Client: The target is peptidyl-tRNA hydrolase from Pancrustacea: MIGLLEDFVNPSFLAGLSCGIISSALIYRLLANDAPTTLPKNEDDELTYGGPINNHGQTYKLLLVVRNDLKMGKGKIAAQCSHAAVAAYKQILHKDPEMLKWWENFGQPKVVVKVDSEEELLSLATISRSKGLLTSVVRDAGRTQIAPGSKTVLAIGPAITEAIDEVTCHLKLL

The starting minibinder is: DLEEVIEFVMQGMSPSSRRSFLALMRHARRKGDLDLIEAVLLAYGLHNGVDRAELRRRVRRWRASQ

Folding the sequences together gives this model.
């Protein structure tokens, strides 16, 4: 019993297991990426195309957490949320392409919520990462209404709705 | 004692951070989710300026007693 557990935590064993998983995922991704990507819109409605791979009714979302205390105007909020969504897309594409496929199949649903401080934003990012959720923090480049380098939007996910809700259910919609 | 750790973490919090922290802590406690409780204590303590070494000591002590 104990000897078997030690084998599982052996660095050489863990490294070999990780390499095998990564290699297989990379090969699979390369094969999938080389195939022409069909338009997700060759059907009438992405949401109605949920099909038999709906995984027992699970839903997926991207959560965008906006710093309401920064008093950004509507156009700035839209731009910063767009940056956050793009950053989250790039991240999930490499880290979990299967989650990305599910989220896109459901129409890439996004929910926008607010917080009132940088500390609150960063605390949510830290908690989310500890629960295995991807996070992306957008910093303002300094071209607009607020101080350069300000952290403006946190994207959490995309991920299963329930997983995101466990850490963000207390937040109000923007 | 969890309440003592909560009070330690709340030192110096802004009113908005305090409201957010307590709301999420209540949620985590209702669910009995010890891992979430620990994550909330550590994250808010880290980002609200309490002594990080003392934070980790208090959280570890509390968690070991569970």
């Amino acid at each position: 019993m104990i000897g078997l557990l030690e084998d599982f935590v052996n660095p050489s064993f863990l490294a070999g297991l990780s390499c095998g998983i990564i290699s297989s995922a990379l090969i699979y991704r390369l094969l999938a990426n080389d195939a022409p990507t069909t338009l997700p819109k060759n059907e009438d409605d992405e949401l109605t195309y949920g099909g038999p791979i709906n995984n027992h009714g699970q839903t997926y979302k991207l959560l965008l957490v906006v710093r309401n205390d920064l008093k950004m105007g509507k156009g700035k909020i839209a731009a910063q949320c767009s940056h956050a969504a793009v950053a989250a897309y790039k991240q999930i594409l490499h880290k979990d392409p299967e989650m990305l496929k599910w989220w896109e199949n459901f129409g890439q649903p996004k929910v926008v919520v607010k917080v009132d401080s940088e500390e609150e934003l960063l605390s949510l990012a830290t908690i989310s990462r500890s629960k295995g959720l991807l996070t992306s923090v957008v910093r303002d480049a300094g071209r607009t209404q607020i101080a350069p380098g300000s952290k403006t939007v946190l994207a959490i996910g995309p991920a299963i709705t329930e997983a995101i809700d466990e850490v963000t259910c207390h937040l109000k919609l923007l | 004692d969890l309440e003592e750790v909560i009070e330690f973490v709340m030192q110096g919090m802004s009113p908005s951070s305090r409201r957010s922290f307590l709301a999420l802590m209540r949620h985590a406690r209702r669910k009995g989710d010890l891992d979430l409780i620990e994550a909330v204590l550590l994250a808010y303590g880290l980002h609200n300026g309490v002594d990080r070494a003392e934070l980790r000591r208090r959280v570890r002590r509390w968690r070991a007693s569970q």

Every structure and binding outcome discussed here is computed, not measured.

The first step changes the binder's H47, in helix 3, which packs against target L122 and S123 and hydrogen-bonds to T126 and the L122 backbone. Good or bad for binding: H47F?

Consultant: Bad, by a large predicted margin. No reliable bound arrangement emerges, probably because phenylalanine keeps a ring but cannot make histidine's hydrogen bonds. The starting design remains the current lead.

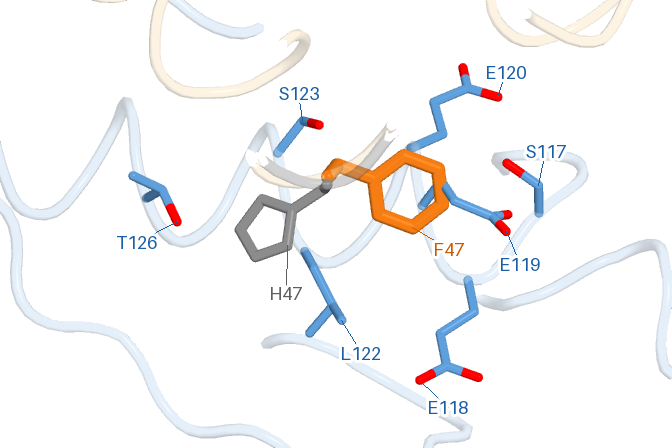
H47F near target L122, S123 and T126, with the old side chain gray, the new one orange and target residues blue. Here and below, any dashes link polar atoms that lie close in one sampled model; the text follows the consensus of the predictions, so the two can differ.

Client: Binder L24, in helix 2, rests against target V167 and H170. Is L24F likely to strengthen binding?

Consultant: No, it is predicted to weaken it greatly. The binder cannot be placed with confidence, perhaps because a rigid ring fits poorly where leucine sat.

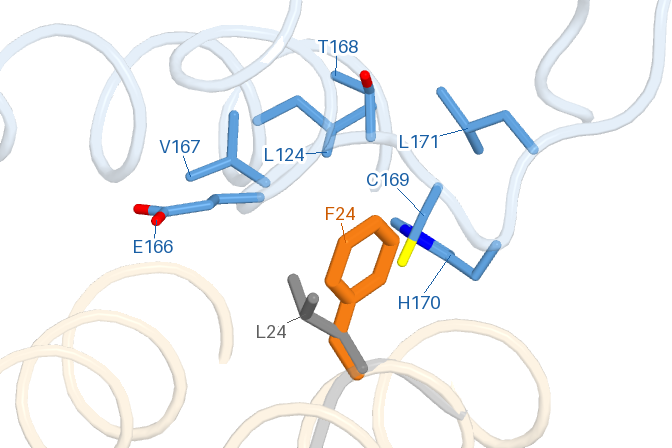
L24F beside target V167 and H170.

Client: Binder L36, in helix 3, only grazes target I127, K131, E166 and V167. Does L36K leave binding unchanged?

Consultant: No, predicted binding goes down sharply, with no dependable pose. Lysine may bring a charge too close to the target's hydrophobic I127 and V167 and its positive K131.

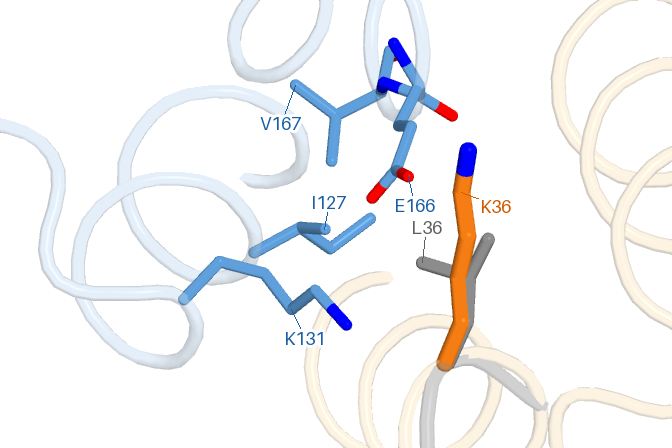
L36K among target I127, K131, E166 and V167.

Client: Binder I6, in helix 1, has no lasting target contact, while V40, in helix 3, leans on target I127. How's binding affected by I6M+V40T?

Consultant: Positively, in the predictions, and this becomes the current lead. M6 makes no consistent contact, and T40 still meets target I127. Binder S16 gains a hydrogen bond to target E120, while binder K31 loses its salt bridge to target E166. These contacts don't clearly explain the gain, and neither substitution can be credited alone.

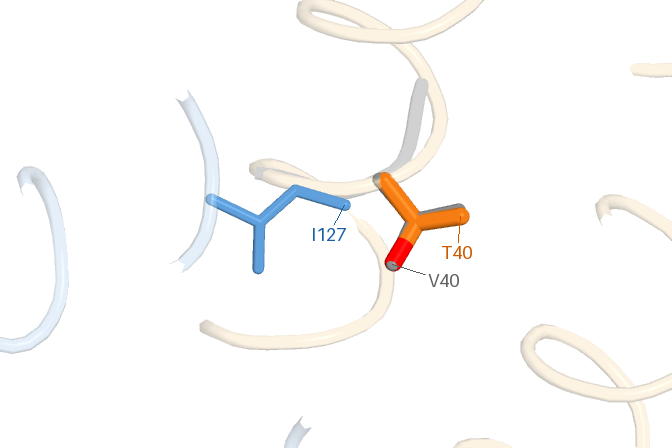
V40T next to target I127.

Client: In helix 2, binder S17 hydrogen-bonds to target S117, and binder L24 now rests on target H170. Does binding get worse or better with S17F+L24A?

Consultant: Most likely neither, as modelled, so the current lead stays. F17 lies against target E119 and E120, while A24 hardly reaches target H170. Binder H27 shifts from target C169 to H170, and binder S16 and A23 lose their contacts. A gain and a loss may be cancelling.

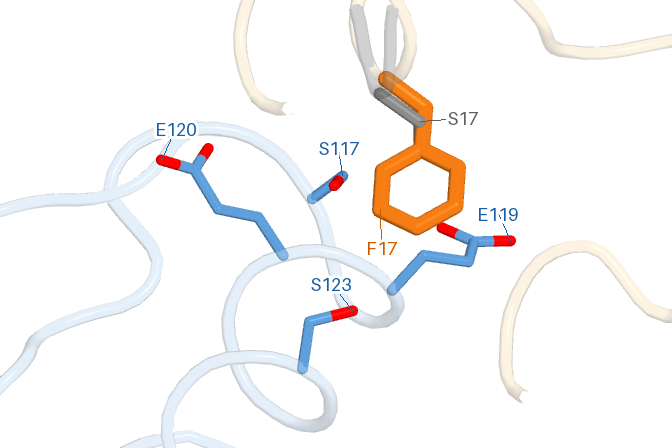
S17F near target S117, E119 and E120.

Client: Binder S16, in helix 2, hydrogen-bonds to target E120, and binder L24 still meets target H170. Good or bad for binding: S16T+L24A?

Consultant: Bad, with a large predicted loss and no convincing complex. Threonine adds a branch near the backbone and alanine removes hydrophobic bulk; either could be responsible.

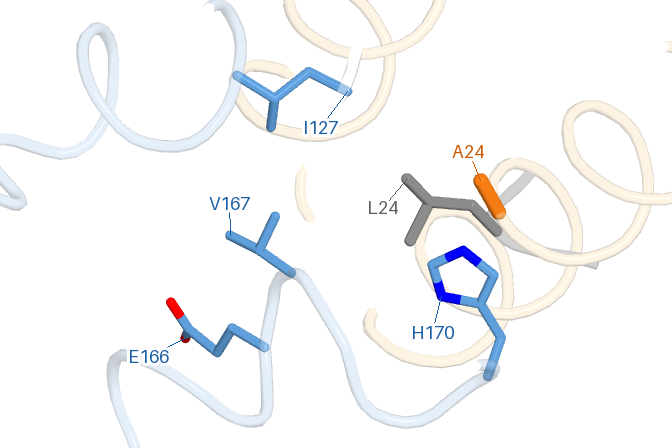
L24A near target V167 and H170.

Client: Is L24A alone, trimming that leucine beside target H170, likely to strengthen binding?

Consultant: No, it is expected to weaken it severely. The placement is again uncertain, so S16T isn't needed to explain the previous loss. With both alanine and phenylalanine faring badly, leucine's size and shape seem to matter.

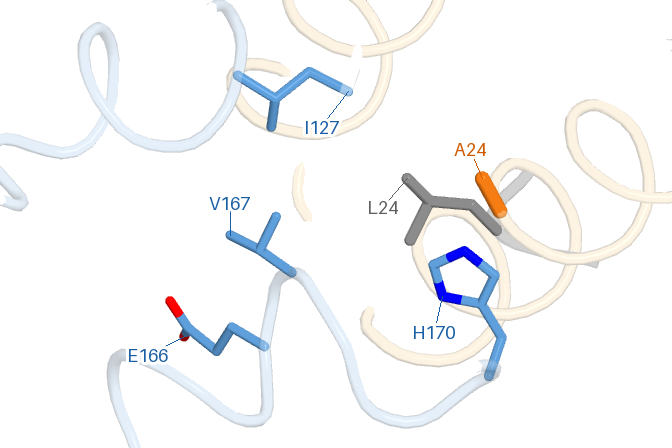
L24A with target I127, E166, V167 and H170.

Client: Does S17F alone, replacing the serine bonded to target S117, leave binding unchanged?

Consultant: No, predicted binding goes up, and S17F joins I6M+V40T in the current lead. The ring packs against target E119 and E120, plausibly covering the nonpolar stems of these glutamates. Binder A39 gains contact with target I127, though binder S16 loses its hydrogen bond. The benefit of S17F probably offsets L24A when the two are paired.

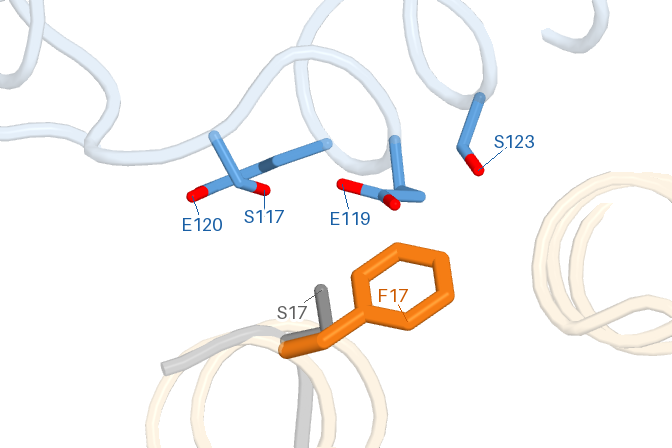
S17F beside target E119 and E120.

Client: Binder A43, in helix 3, nestles against target S123, T126 and I127. How's binding affected by A43I?

Consultant: Negatively, and the computed loss is large. I43 meets target S123, L124 and I127, but the binder shifts, and its H47 loses both the contact with target E119 and the bond to the L122 backbone. The branched side chain probably needs more room than these closely packed helices allow.

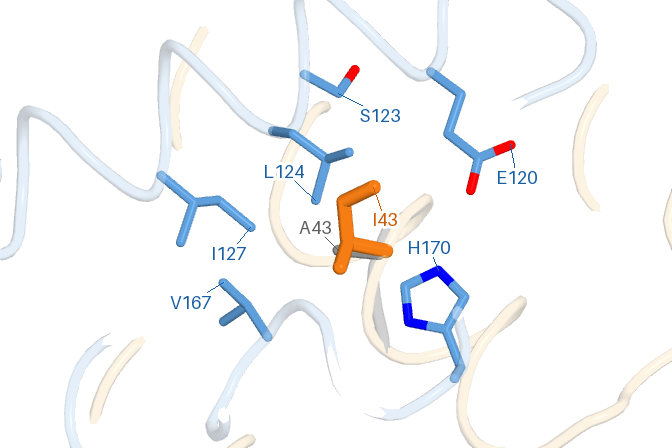
A43I against target S123, L124 and I127.

Client: Binder R29, in helix 2, makes no persistent target contact. Can you tell me whether binding gets worse or better with R29E?

Consultant: Most likely neither, by prediction. E29 also stays clear of the target, which may be why reversing the charge matters little. The current lead keeps R29.

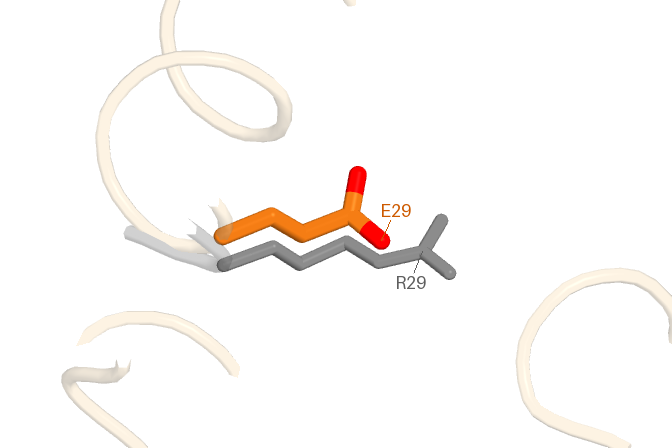
R29E, with no target residue close enough to draw.

Client: Binder S16 now has no regular partner. Binder H47 touches target E119, L122 and S123 and keeps its hydrogen bonds. Good or bad for binding: S16T+H47F?

Consultant: Bad, with much weaker binding predicted. T16 reaches target D116, and F47 preserves histidine's packing but not its hydrogen bonds. Binder A39 also leaves target I127. Since H47F alone hurt the starting design, the missing bonds are the likeliest cause.

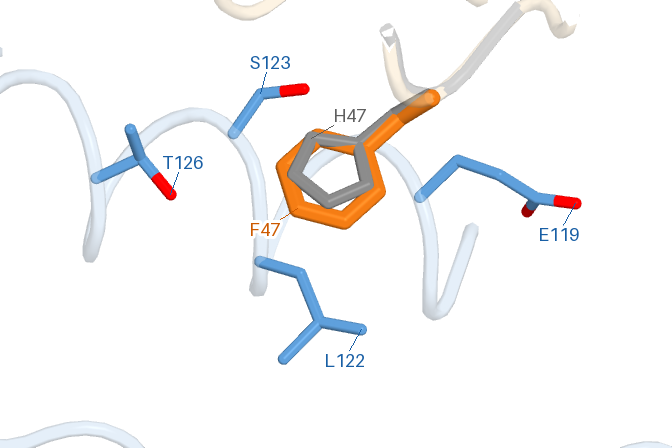
H47F facing target E119, L122, S123 and T126.

Client: Binder F17 covers target E119 and E120, and binder L24 contacts target H170. Is F17R+L24Y likely to strengthen binding?

Consultant: No, the predictions have it far weaker, without a trustworthy pose. Arginine might seem suited to glutamates, but its effect can't be separated here. Tyrosine may repeat the trouble phenylalanine had at binder position 24.

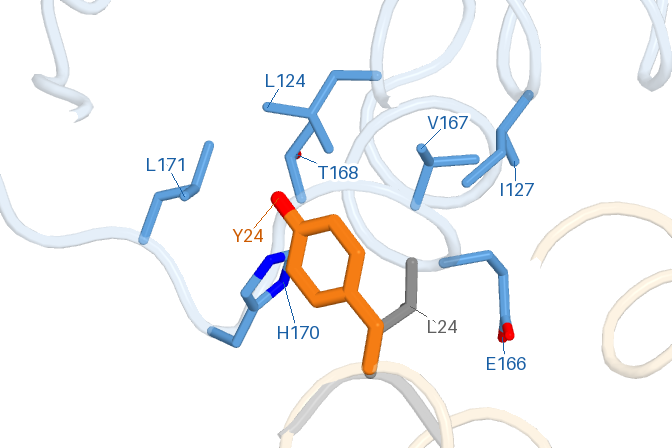
L24Y near target V167, H170 and L171.

Client: Next come the same F17, on the target's glutamates, and binder H47, bonded to target L122 and T126. Does F17L+H47E leave binding unchanged?

Consultant: No, computed binding goes down steeply, and the binder finds no clear placement. Charged glutamate cannot donate a hydrogen bond as histidine can, and target E119 may repel it, though this pair doesn't isolate either substitution.

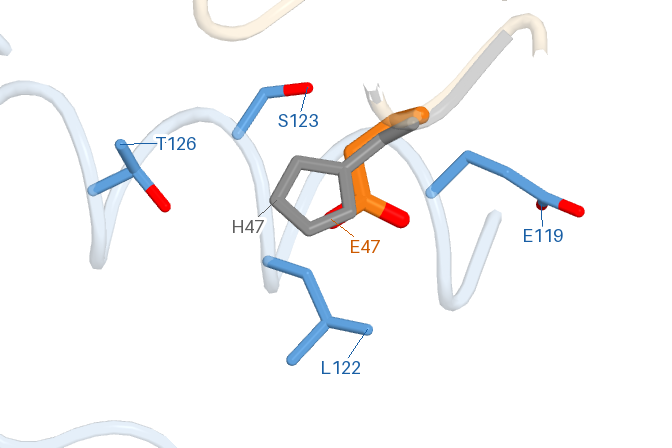
H47E near target E119, L122 and T126.

Client: Binder A23, in helix 2, touches target H170. How's binding affected by A23R?

Consultant: Negatively, according to the predictions. R23 still touches target H170, so the contacts don't explain the decline.

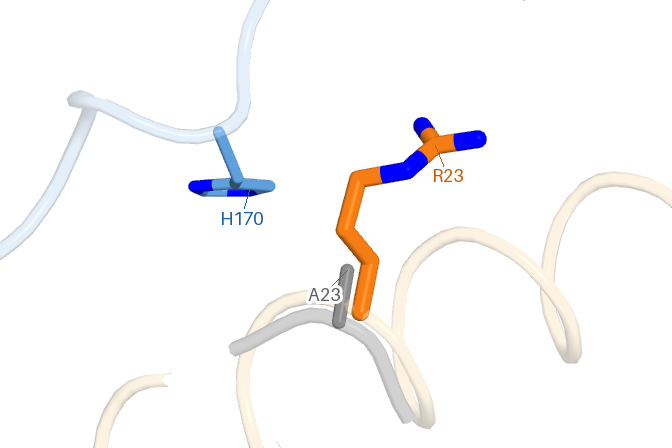
A23R beside target H170.

Client: Binder S20, in helix 2, sits against target E120 and hydrogen-bonds to it. Does binding get worse or better with S20Q?

Consultant: Much worse, the predictions suggest. Q20 contacts target E120 and H170 without that bond. Binder S16 bonds to the glutamate instead, but binder A39, A43 and H47 each lose some packing. The longer side chain may disturb how helix 3 settles.

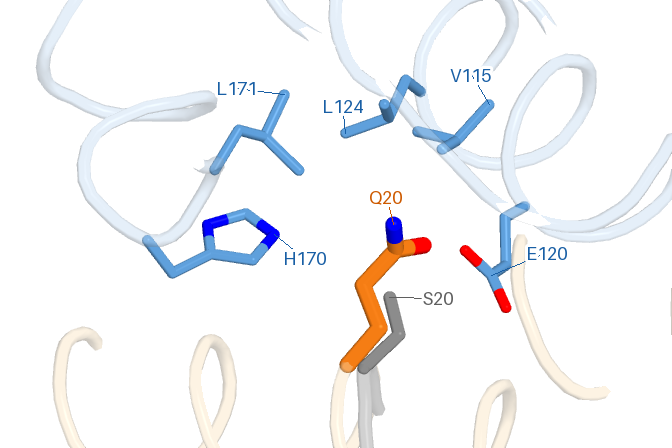
S20Q near target E120 and H170.

Client: Binder L36 now just brushes target I127, K131 and E166. Good or bad for binding: L36R?

Consultant: Bad, with a steep predicted drop and no settled pose. Arginine fares like lysine, suggesting that this spot disfavors long, positive side chains despite the nearby target E166.

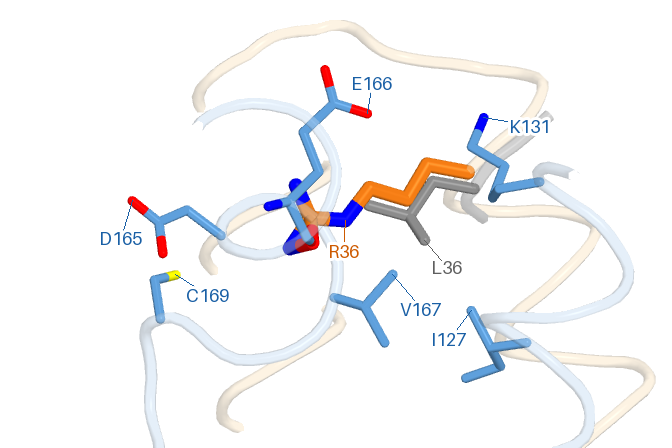
L36R among target I127, K131 and E166.

Client: Is F17L alone, replacing the ring over target E119 and E120, likely to strengthen binding?

Consultant: No, it is predicted to be about neutral, and the current lead keeps F17. Leucine covers the same glutamates, so nonpolar surface seems to matter more than aromaticity. That points to H47E as the main problem in F17L+H47E.

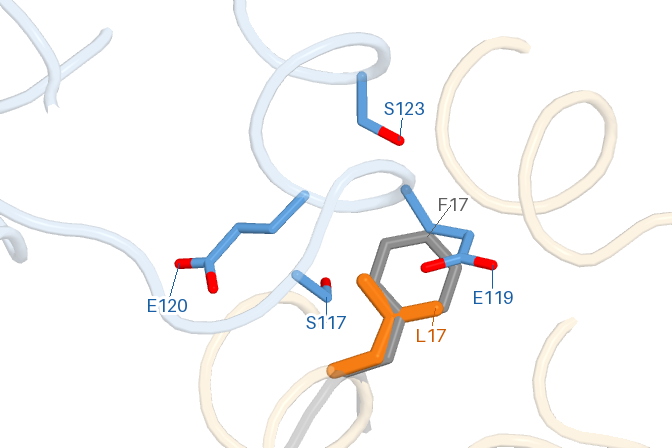
F17L against target E119 and E120.

Client: Binder S16 lacks a stable contact, while binder H47 packs against target E119, L122 and S123 and bonds to L122 and T126. Does S16R+H47R leave binding unchanged?

Consultant: No, modelled binding goes down a long way, with no reliable complex. Arginine may be too long to reproduce histidine's bonds, though S16R could also contribute.

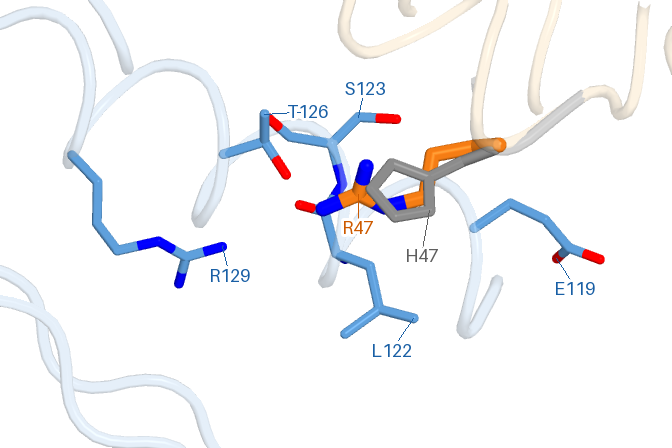
H47R near target L122, T126 and R129.

Client: Binder F17 lies over target E119 and E120. How's binding affected by F17H?

Consultant: Very negatively, in the predictions, leaving no credible pose. A polar ring may be costlier to strip of water than phenylalanine or leucine. The original serine is tolerated, perhaps because it is small and bonds to target S117.

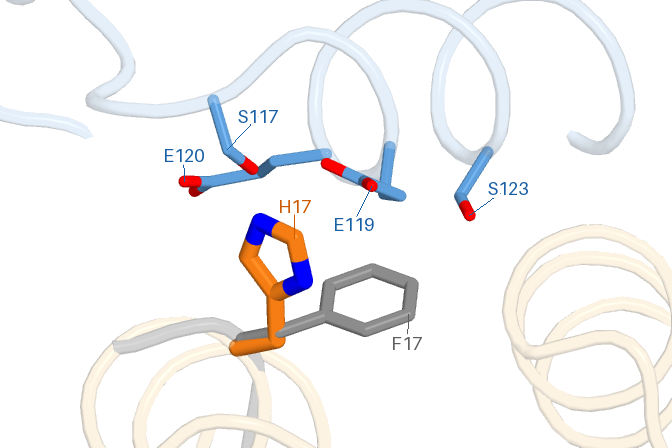
F17H near target S117, E119 and E120.

Client: Which design comes out best?

Consultant: The one carrying I6M+S17F+V40T, predicted to bind far better than the start: DLEEVMEFVMQGMSPSFRRSFLALMRHARRKGDLDLIEATLLAYGLHNGVDRAELRRRVRRWRASQ

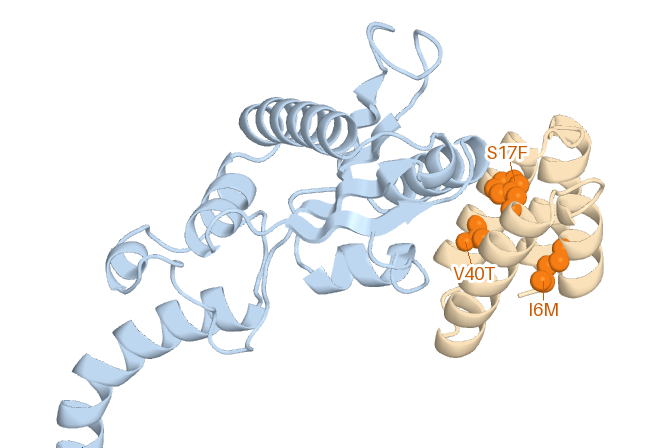
The final complex, with the target pale blue, the binder pale orange and the changed side chains as orange spheres.

Client: What does this target want from a binder?

Consultant: The predictions favor binder helix 3 lying close along target S123, T126 and I127, with a small A43, packing from A39 and Y44, and a hydrogen-bonding H47. In helix 2, they favor phenylalanine or leucine at 17 over target E119 and E120, a short S20 bonded to target E120, and A23 and L24 against target H170. Binder H27 bonds to the target's E166 backbone and binder D33 pairs with target K131, though neither is varied here. The predictions argue against replacing binder H47, resizing L24, enlarging S20, A23 or A43, putting histidine at 17, or placing a positive charge at 36.